Mutating a minibinder against a Methylobacterium PAS domain protein

The binder covers a surface made of helices and the face of a neighbouring β-sheet, where hydrophobic side chains lie among charged ones. The target is a PAS domain S-box-containing protein from an unclassified Methylobacterium, and the sequence used may be a single domain of it. All structures and binding effects here come from prediction, with none measured in a laboratory.

Target: MDETPRDRPQATLETVRRDTDRILSEISGTGLIDPFAAAVRATRMPMIITDPRQRDNPIIFVNDAFCRLTGYDRGEIVGRNCRFLQGPETDKEDVARIRMAVAARQKIEIAIYNYRKDGTPFWNQLLLAPVKDATGEVAYFSASQYDVTADFAQLTRLKGENAVLAAKHAASTERLL

Starting design: SRKDKPAYVAFLLLLKIALNSDDKKMRDFALDEMADFIKDNPDDFTDEDIEFFKKVSEKERKR

A model of the two together, with the target as the first chain:
């Protein structure tokens, strides 16, 4: 077996996405084993794994990056549904969208307003995706988080600056007429 | 096999994020970390893996 098919993994991004999903599904098909758990532990991306076959889709694994992001210890997180991060200003429609995606076993990406253990709010860019086993059934959800609070603050500042510049431009144009 | 190497599995998890996220900062963070895994764990990646990463990284950073 010395010949490598040259057009399979490098042909298109869609082919790459399919191959990646297949490889991860094969790993999940052997159960949640040391390589998968070790991989989640090793990443600096805040990540959790949930088990939708258990009641209320509990978190079964978290990495250190998630603990640092949220301020909770691992022992406070495992066994709970992610809703514990929600608080008074979390948009209930965003919560409903996540709930519906989990019930439908579908991917969702959404920025949701969450709270650290100390009560500090942050915007969590959440990417939640099902991981299927070899039979096509969802074995787990993988969820990645990224704090985008600074991006929201910067966008607000830029929108204000654009409004000021647009007003100045309109005034200048009016004088020329 | 490479499936039992945590660095390779972490690379695949990050690849899934880089390919599927609509948020550029999340994609770029995942790609940066993938590059770090290759650099820090050279024995866990083939030359083909590295060449694939370079092509995907170029495409996804422009998205």
């Amino acid at each position: 077996m010395d010949e490598t098919p040259r057009d399979r993994p490098q042909a298109t991004l869609e082919t790459v996405r399919r191959d990646t999903d297949r490889i991860l599904s094969e790993i999940s098909g052997t159960g949640l084993i040391d390589p998968f758990a070790a991989a989640v532990r090793a990443t600096r991306m805040p990540m959790i794994i949930t088990d939708p076959r258990q009641r209320d889709n509990p978190i079964i694994f978290v990495n250190d990056a998630f603990c640092r992001l949220t301020g909770y210890d691992r022992g406070e997180i495992v066994g709970r549904n992610c809703r514990f991060l929600q608080g008074p200003e979390t948009d209930k429609e965003d919560v409903a969208r996540i709930r519906m995606a989990v019930a439908a076993r579908q991917k969702i990406e959404i920025a949701i307003y969450n709270y650290r253990k100390d009560g500090t709010p942050f915007w969590n860019q959440l990417l939640l995706a099902p991981v299927k086993d070899a039979t096509g059934e969802v074995a787990y959800f993988s969820a990645s988080q990224y704090d985008v609070t600074a991006d929201f603050a910067q966008l607000t500042r830029l929108k204000g600056e654009n409004a000021v510049l647009a007003a100045k431009h309109a005034a200048s144009t009016e004088r020329l007429l | 096999s490479r499936k039992d190497k945590p660095a390779y599995v972490a690379f695949l998890l990050l690849l899934k994020i880089a390919l599927n996220s609509d948020d550029k900062k999340m994609r770029d963070f995942a790609l940066d970390e993938m590059a770090d895994f290759i650099k820090d764990n050279p024995d866990d990646f083939t030359d083909e893996d590295i060449e694939f990463f370079k092509k995907v990284s170029e495409k996804e950073r422009k998205r």

The binder has 63 residues and three helices. Each trial mutates the running best, initially the starting design, and is compared with it.

Trial 1. A10W is predicted to be very harmful. Binder Ala10, in helix 1, rests against target Ala39, and with tryptophan there the model cannot place the binder reliably. The two backbones probably approach too closely to admit a large ring.

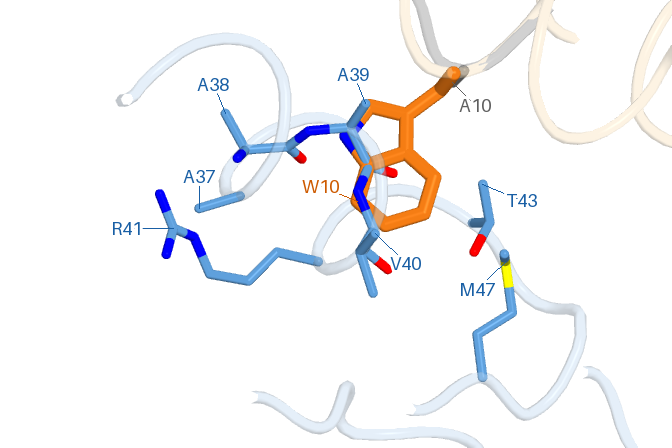
A10W is laid onto the earlier design's pose near target Ala38, Ala39 and Thr43, with the old side chain gray, the new one orange and target residues blue. Dashes in these pictures mark polar contacts in a single prediction; some don't hold up in repeat predictions, and the text doesn't count them.

Trial 2. With L12A, the modelled interaction gets much weaker. Leu12, in binder helix 1, lies against target Ile23 and Leu24, whereas alanine makes no lasting contact. Binder Leu14 also loses target Thr43, although binder Glu33 gains a hydrogen bond to it. The likely cost is a hydrophobic patch left uncovered.

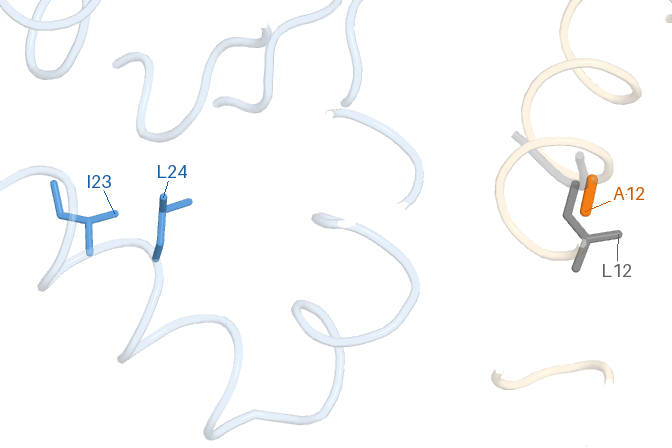
L12A is shown with target Ile23 and Leu24.

Trial 3. E33Q makes the design far less likely to bind, by the model. Glu33, in binder helix 2, sits against target Thr43 and Arg44 and hydrogen-bonds to the backbone of Arg44 and Met45. The glutamine variant has no dependable pose. Since the two side chains are similar in size, the charged carboxylate, a strong hydrogen-bond acceptor, seems to matter.

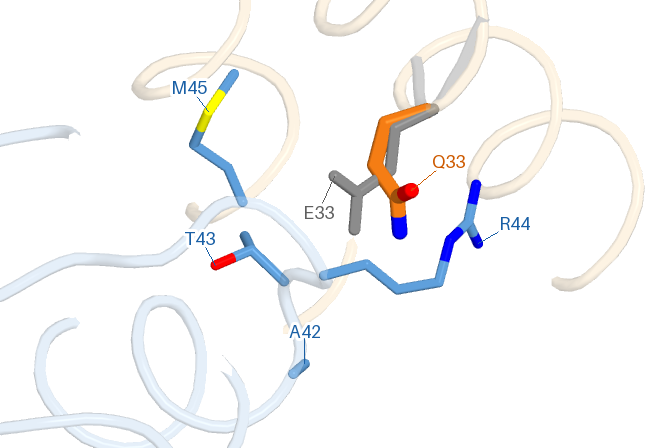
E33Q is laid onto the earlier design's pose beside target Thr43, Arg44 and Met45.

Trial 4. F37I is predicted to be harmful. The ring of Phe37, in binder helix 2, covers target Ala42 and Thr43, which the shorter, branched isoleucine apparently cannot reach. Binder Glu33 also trades its hydrogen bond to the backbone of target Met45 for a salt bridge with Arg44.

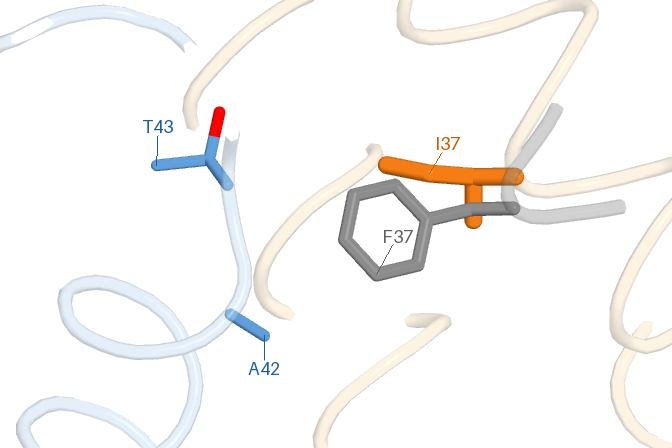
F37I is shown with target Ala42 and Thr43.

Trial 5. E48D is predicted to be harmless but brings no gain. Neither acid at this position in binder helix 3 holds a contact with the target, and the charge is preserved. The starting design remains the running best.

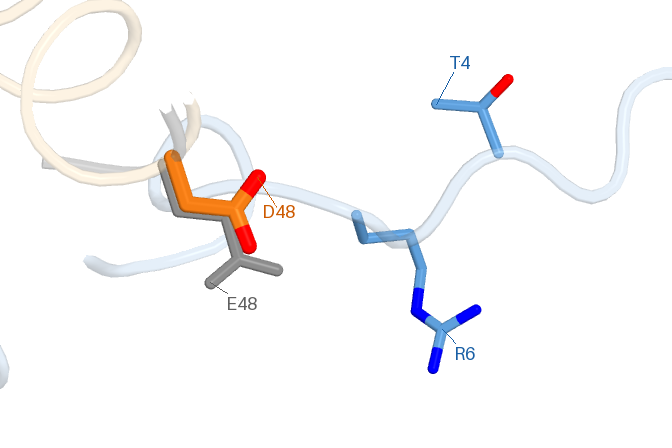
E48D is shown with target Thr4 and Arg6.

Trial 6. With F52R, the modelled interaction gets stronger. Phe52, in binder helix 3, leans on target Val16, while arginine forms a salt bridge with target Asp19, a plausible source of the gain. Other contacts shift too. Binder Leu15 and Val56 now meet target Val16, binder Met26 exchanges target Tyr146 for Met45, and binder Val9 leaves target Ile27. F52R enters the running best.

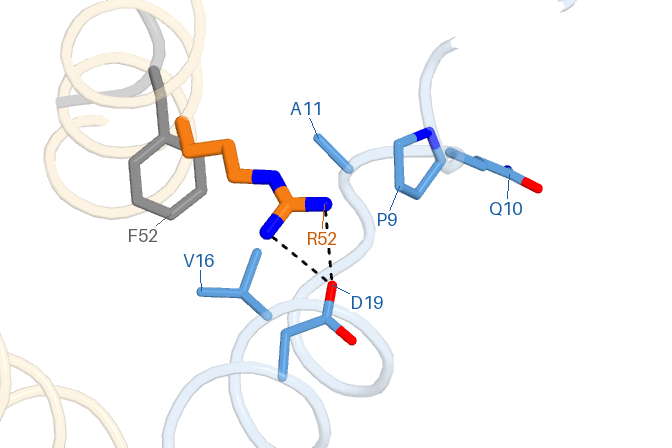
F52R is shown with target residues including Val16 and Asp19.

Trial 7. V9A is predicted to do great harm. Val9, in binder helix 1, nestles against target Pro35, Phe36 and Ala39, and the alanine variant cannot be docked with confidence. Removing two methyl groups presumably leaves a gap in this hydrophobic cluster.

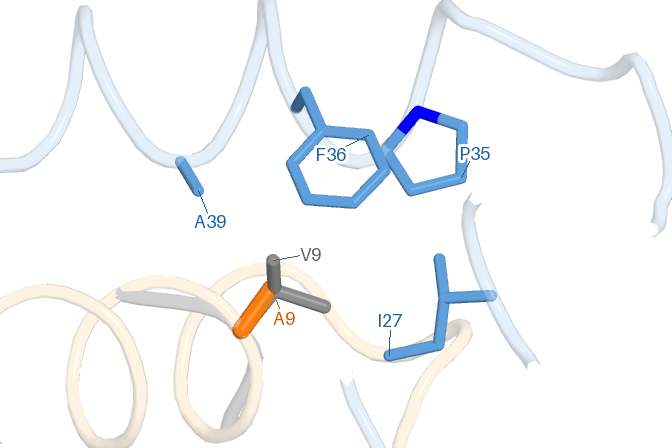
V9A is laid onto the earlier design's pose near target Ile27, Pro35, Phe36 and Ala39.

Trial 8. By the model, the F37R variant is less likely to bind. Arginine hydrogen-bonds to the backbone of target Ala42 but gives up the ring's packing against Ala42 and Thr43. Binder Tyr8, Lys16 and Ile17 gain contacts with target Ile23, Leu24 and Met47, respectively. These additions apparently do not repay the lost aromatic cover.

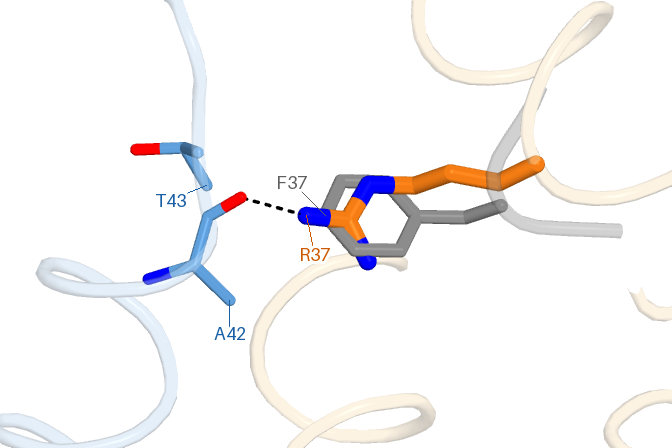
F37R is shown with target Ala42 and Thr43.

Trial 9. K25R leaves the modelled interaction about the same and is not kept. Lys25, in binder helix 2, lies along target Tyr146 and forms a salt bridge with Asp151. Arginine keeps Tyr146 and adds Val148 but loses Asp151. Either the salt bridge contributes little or the new packing offsets its loss.

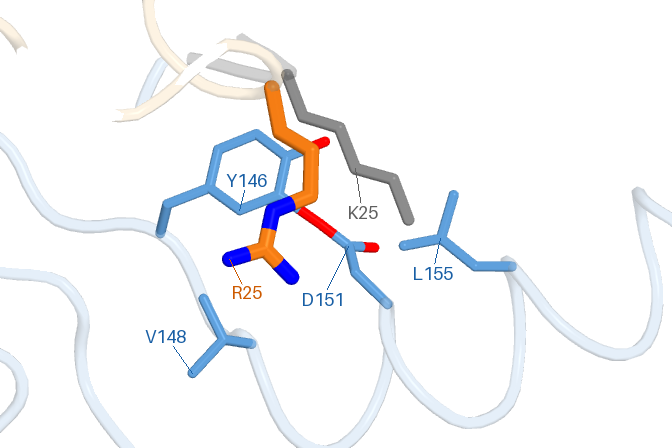
K25R is shown with target Tyr146, Val148 and Asp151.

Trial 10. For L19Y, the prediction is a weaker interaction. Leu19, late in binder helix 1, touches target Leu13, Val16 and Arg17, and its backbone hydrogen-bonds to Arg17. Tyrosine lies against Arg17 and Thr20 and hydrogen-bonds to Asp21 and the Arg17 backbone, but leaves Leu13 and Val16. The hydrophobic contacts seem worth more than the new polar ones.

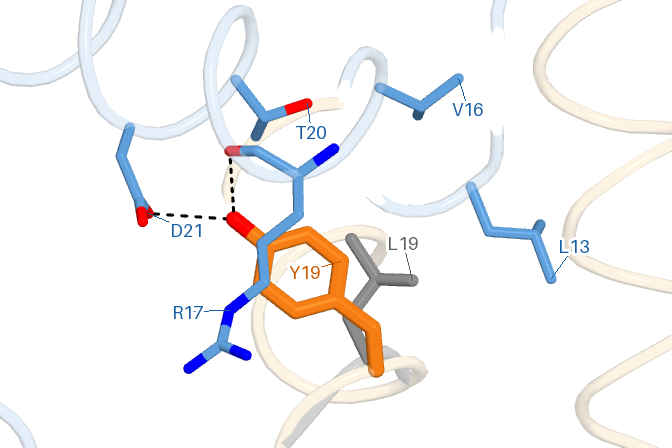
L19Y is shown with target Leu13, Val16, Arg17, Thr20 and Asp21.

Trial 11. A10N leaves the design much less likely to bind, by the model. As with tryptophan, replacing the alanine that faces target Ala39 gives no trustworthy pose. A modest polar side chain and a large aromatic one share this result, which suggests that space is the main constraint.

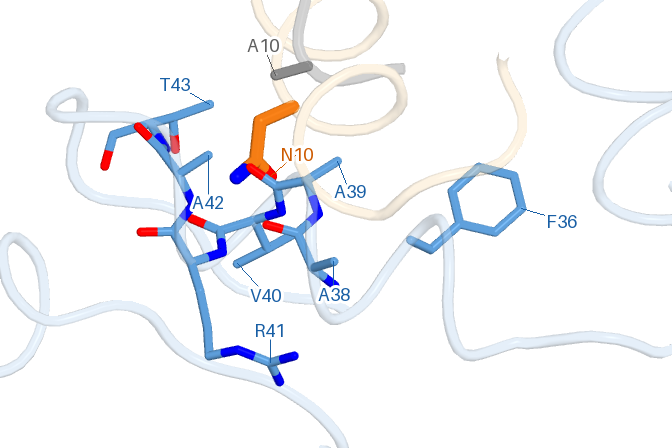
A10N is laid onto the earlier design's pose near target Phe36, Ala39 and Thr43.

Trial 12. F37I, now in the design carrying F52R, is again predicted to be harmful. Isoleucine still holds neither target Ala42 nor Thr43. In addition, binder Leu14 loses target Thr43 and binder Met26 loses target Met45, so the disturbance appears to spread to neighbouring packing.

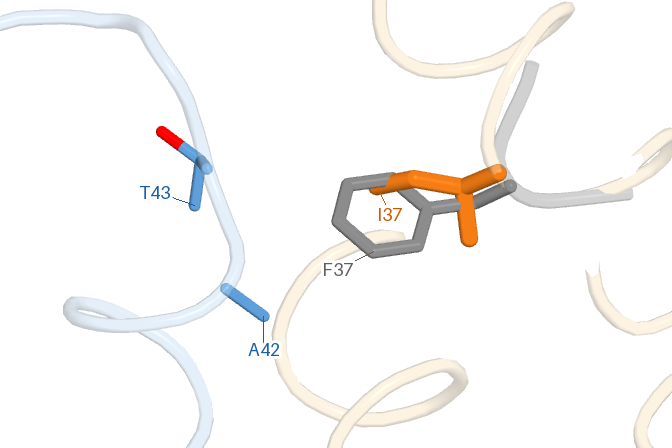
F37I is shown beside target Ala42 and Thr43.

Trial 13. With F37L, the modelled interaction weakens. Leucine also fails to keep the contacts with target Ala42 and Thr43. Taken with the isoleucine and arginine variants, this suggests that the site needs the reach and broad face of the ring, beyond hydrophobicity or length alone.

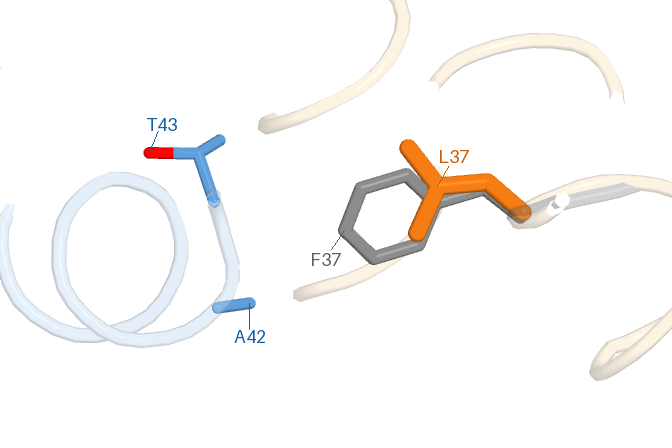
F37L is shown with target Ala42 and Thr43.

Trial 14. V56W is predicted to be strongly harmful. Val56, in binder helix 3, fits against target Leu13 and Val16, and the tryptophan variant has no well-defined placement. The bulky indole may crowd the target helix or disturb the binder's own packing.

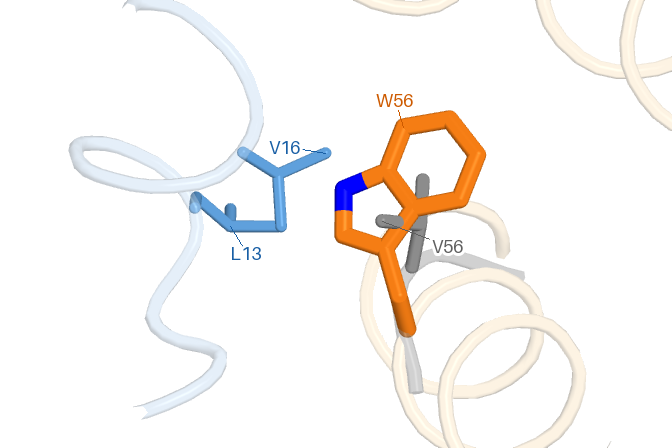
V56W is laid onto the earlier design's pose beside target Leu13 and Val16.

Trial 15. L15Y makes binding less likely, by the model. Leu15, in binder helix 1, contacts target Val16 and Thr20, while tyrosine retains only Val16. Binder Lys16 gains a contact with target Leu24, but the rigid ring probably follows this surface less well than leucine does.

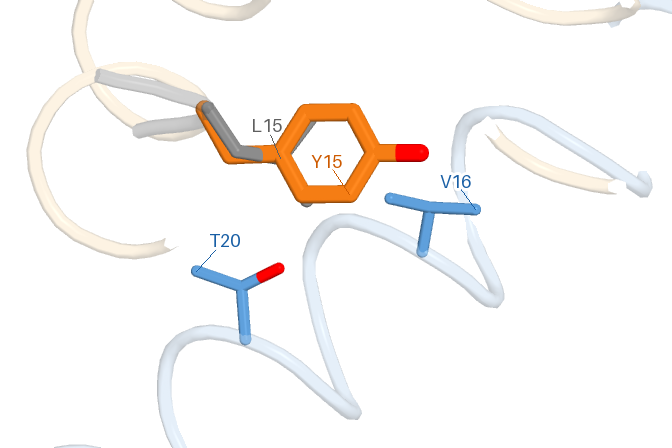
L15Y is shown with target Val16 and Thr20.

Trial 16. D23F is predicted to be helpful. Asp23, in the loop between binder helices 1 and 2, touches target Gln125 and sits near the like charge of target Asp151. Phenylalanine keeps Gln125 and adds Tyr146 and Val148, while binder Met26 regains Tyr146. Relief of repulsion and added hydrophobic packing may both contribute, and this trial cannot separate them. D23F joins F52R in the running best.

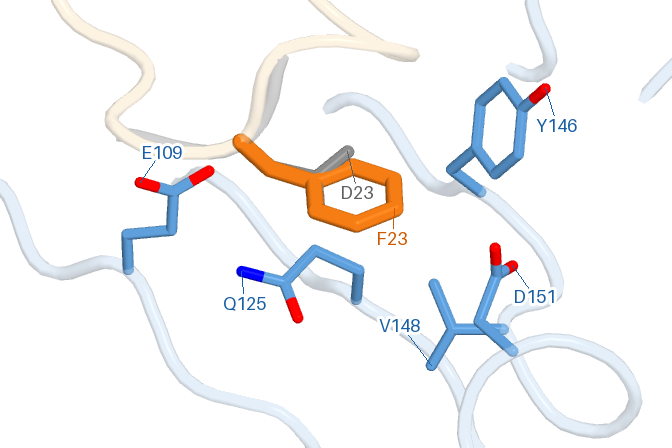
D23F is shown with target Gln125, Tyr146, Val148 and Asp151.

Trial 17. K55V is predicted to be neutral and is not carried forward. Lys55, in binder helix 3, hydrogen-bonds to target Gln10, whereas valine rests against target Ala11 and Thr12. Binder Asn20 also gains a hydrogen bond to target Arg17. This edge of the interface seems to accept either polar or nonpolar contact.

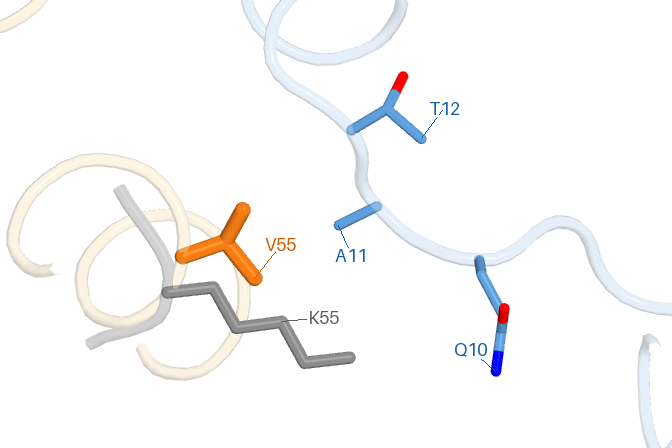
K55V is shown with target Gln10, Ala11 and Thr12.

Trial 18. Under E33H, the modelled interaction gets weaker. Histidine touches and hydrogen-bonds to target Arg44, but loses Thr43 and the bonds to the backbone of Arg44 and Met45. Like glutamine, it lacks the carboxylate that appears to suit this loop. The contacts do not explain why glutamine is the more damaging of the two.

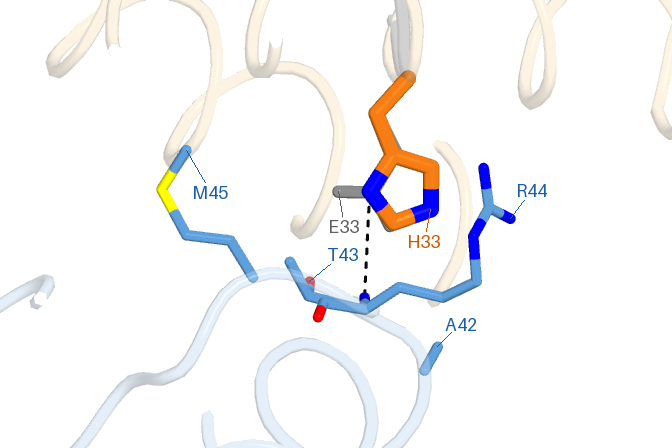
E33H is shown with target Thr43, Arg44 and Met45.

The best design overall is F52R/D23F. It has a confidently modelled interface and is predicted to be far more likely to bind than the starting design.

Final design: SRKDKPAYVAFLLLLKIALNSDFKKMRDFALDEMADFIKDNPDDFTDEDIERFKKVSEKERKR

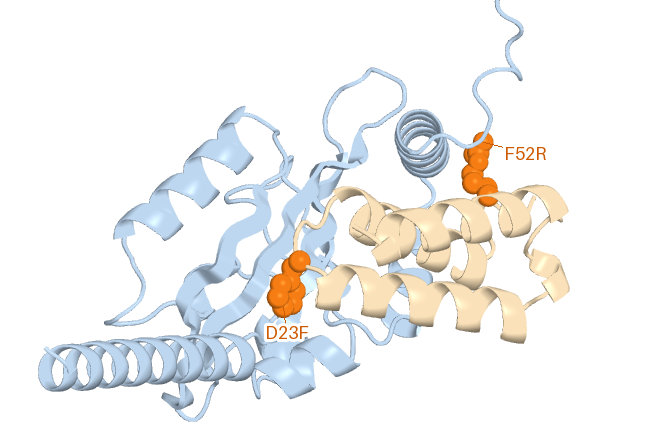
The whole final complex is shown with the target pale blue, the binder pale orange and the side chains that differ from the start as orange spheres.

Against this target, the predictions favor closely fitted nonpolar side chains on binder helix 1: Val9 against target Pro35 and Phe36, a small Ala10 facing target Ala39, and Leu12 over target Ile23 and Leu24. Binder Leu15, Leu19 and Val56 supply aliphatic cover around target Val16. On binder helix 2, the model prefers the carboxylate of Glu33 at the backbone of target Arg44 and Met45, and the ring of Phe37 over target Ala42 and Thr43. Binder Leu13, Ile17, Met26 and Phe29 also pack into the interface, but their importance is untested.

The predicted gains come from arginine at binder position 52, paired with target Asp19, and phenylalanine at binder position 23, beside target Tyr146 and Val148. Binder positions 25, 48 and 55 each tolerate the one substitution tried. The predictions argue against shrinking binder positions 9 or 12, enlarging position 10, placing large aromatics at 15, 19 or 56, removing the acid at 33 or the ring at 37, and leaving an acid at 23 close to target Asp151.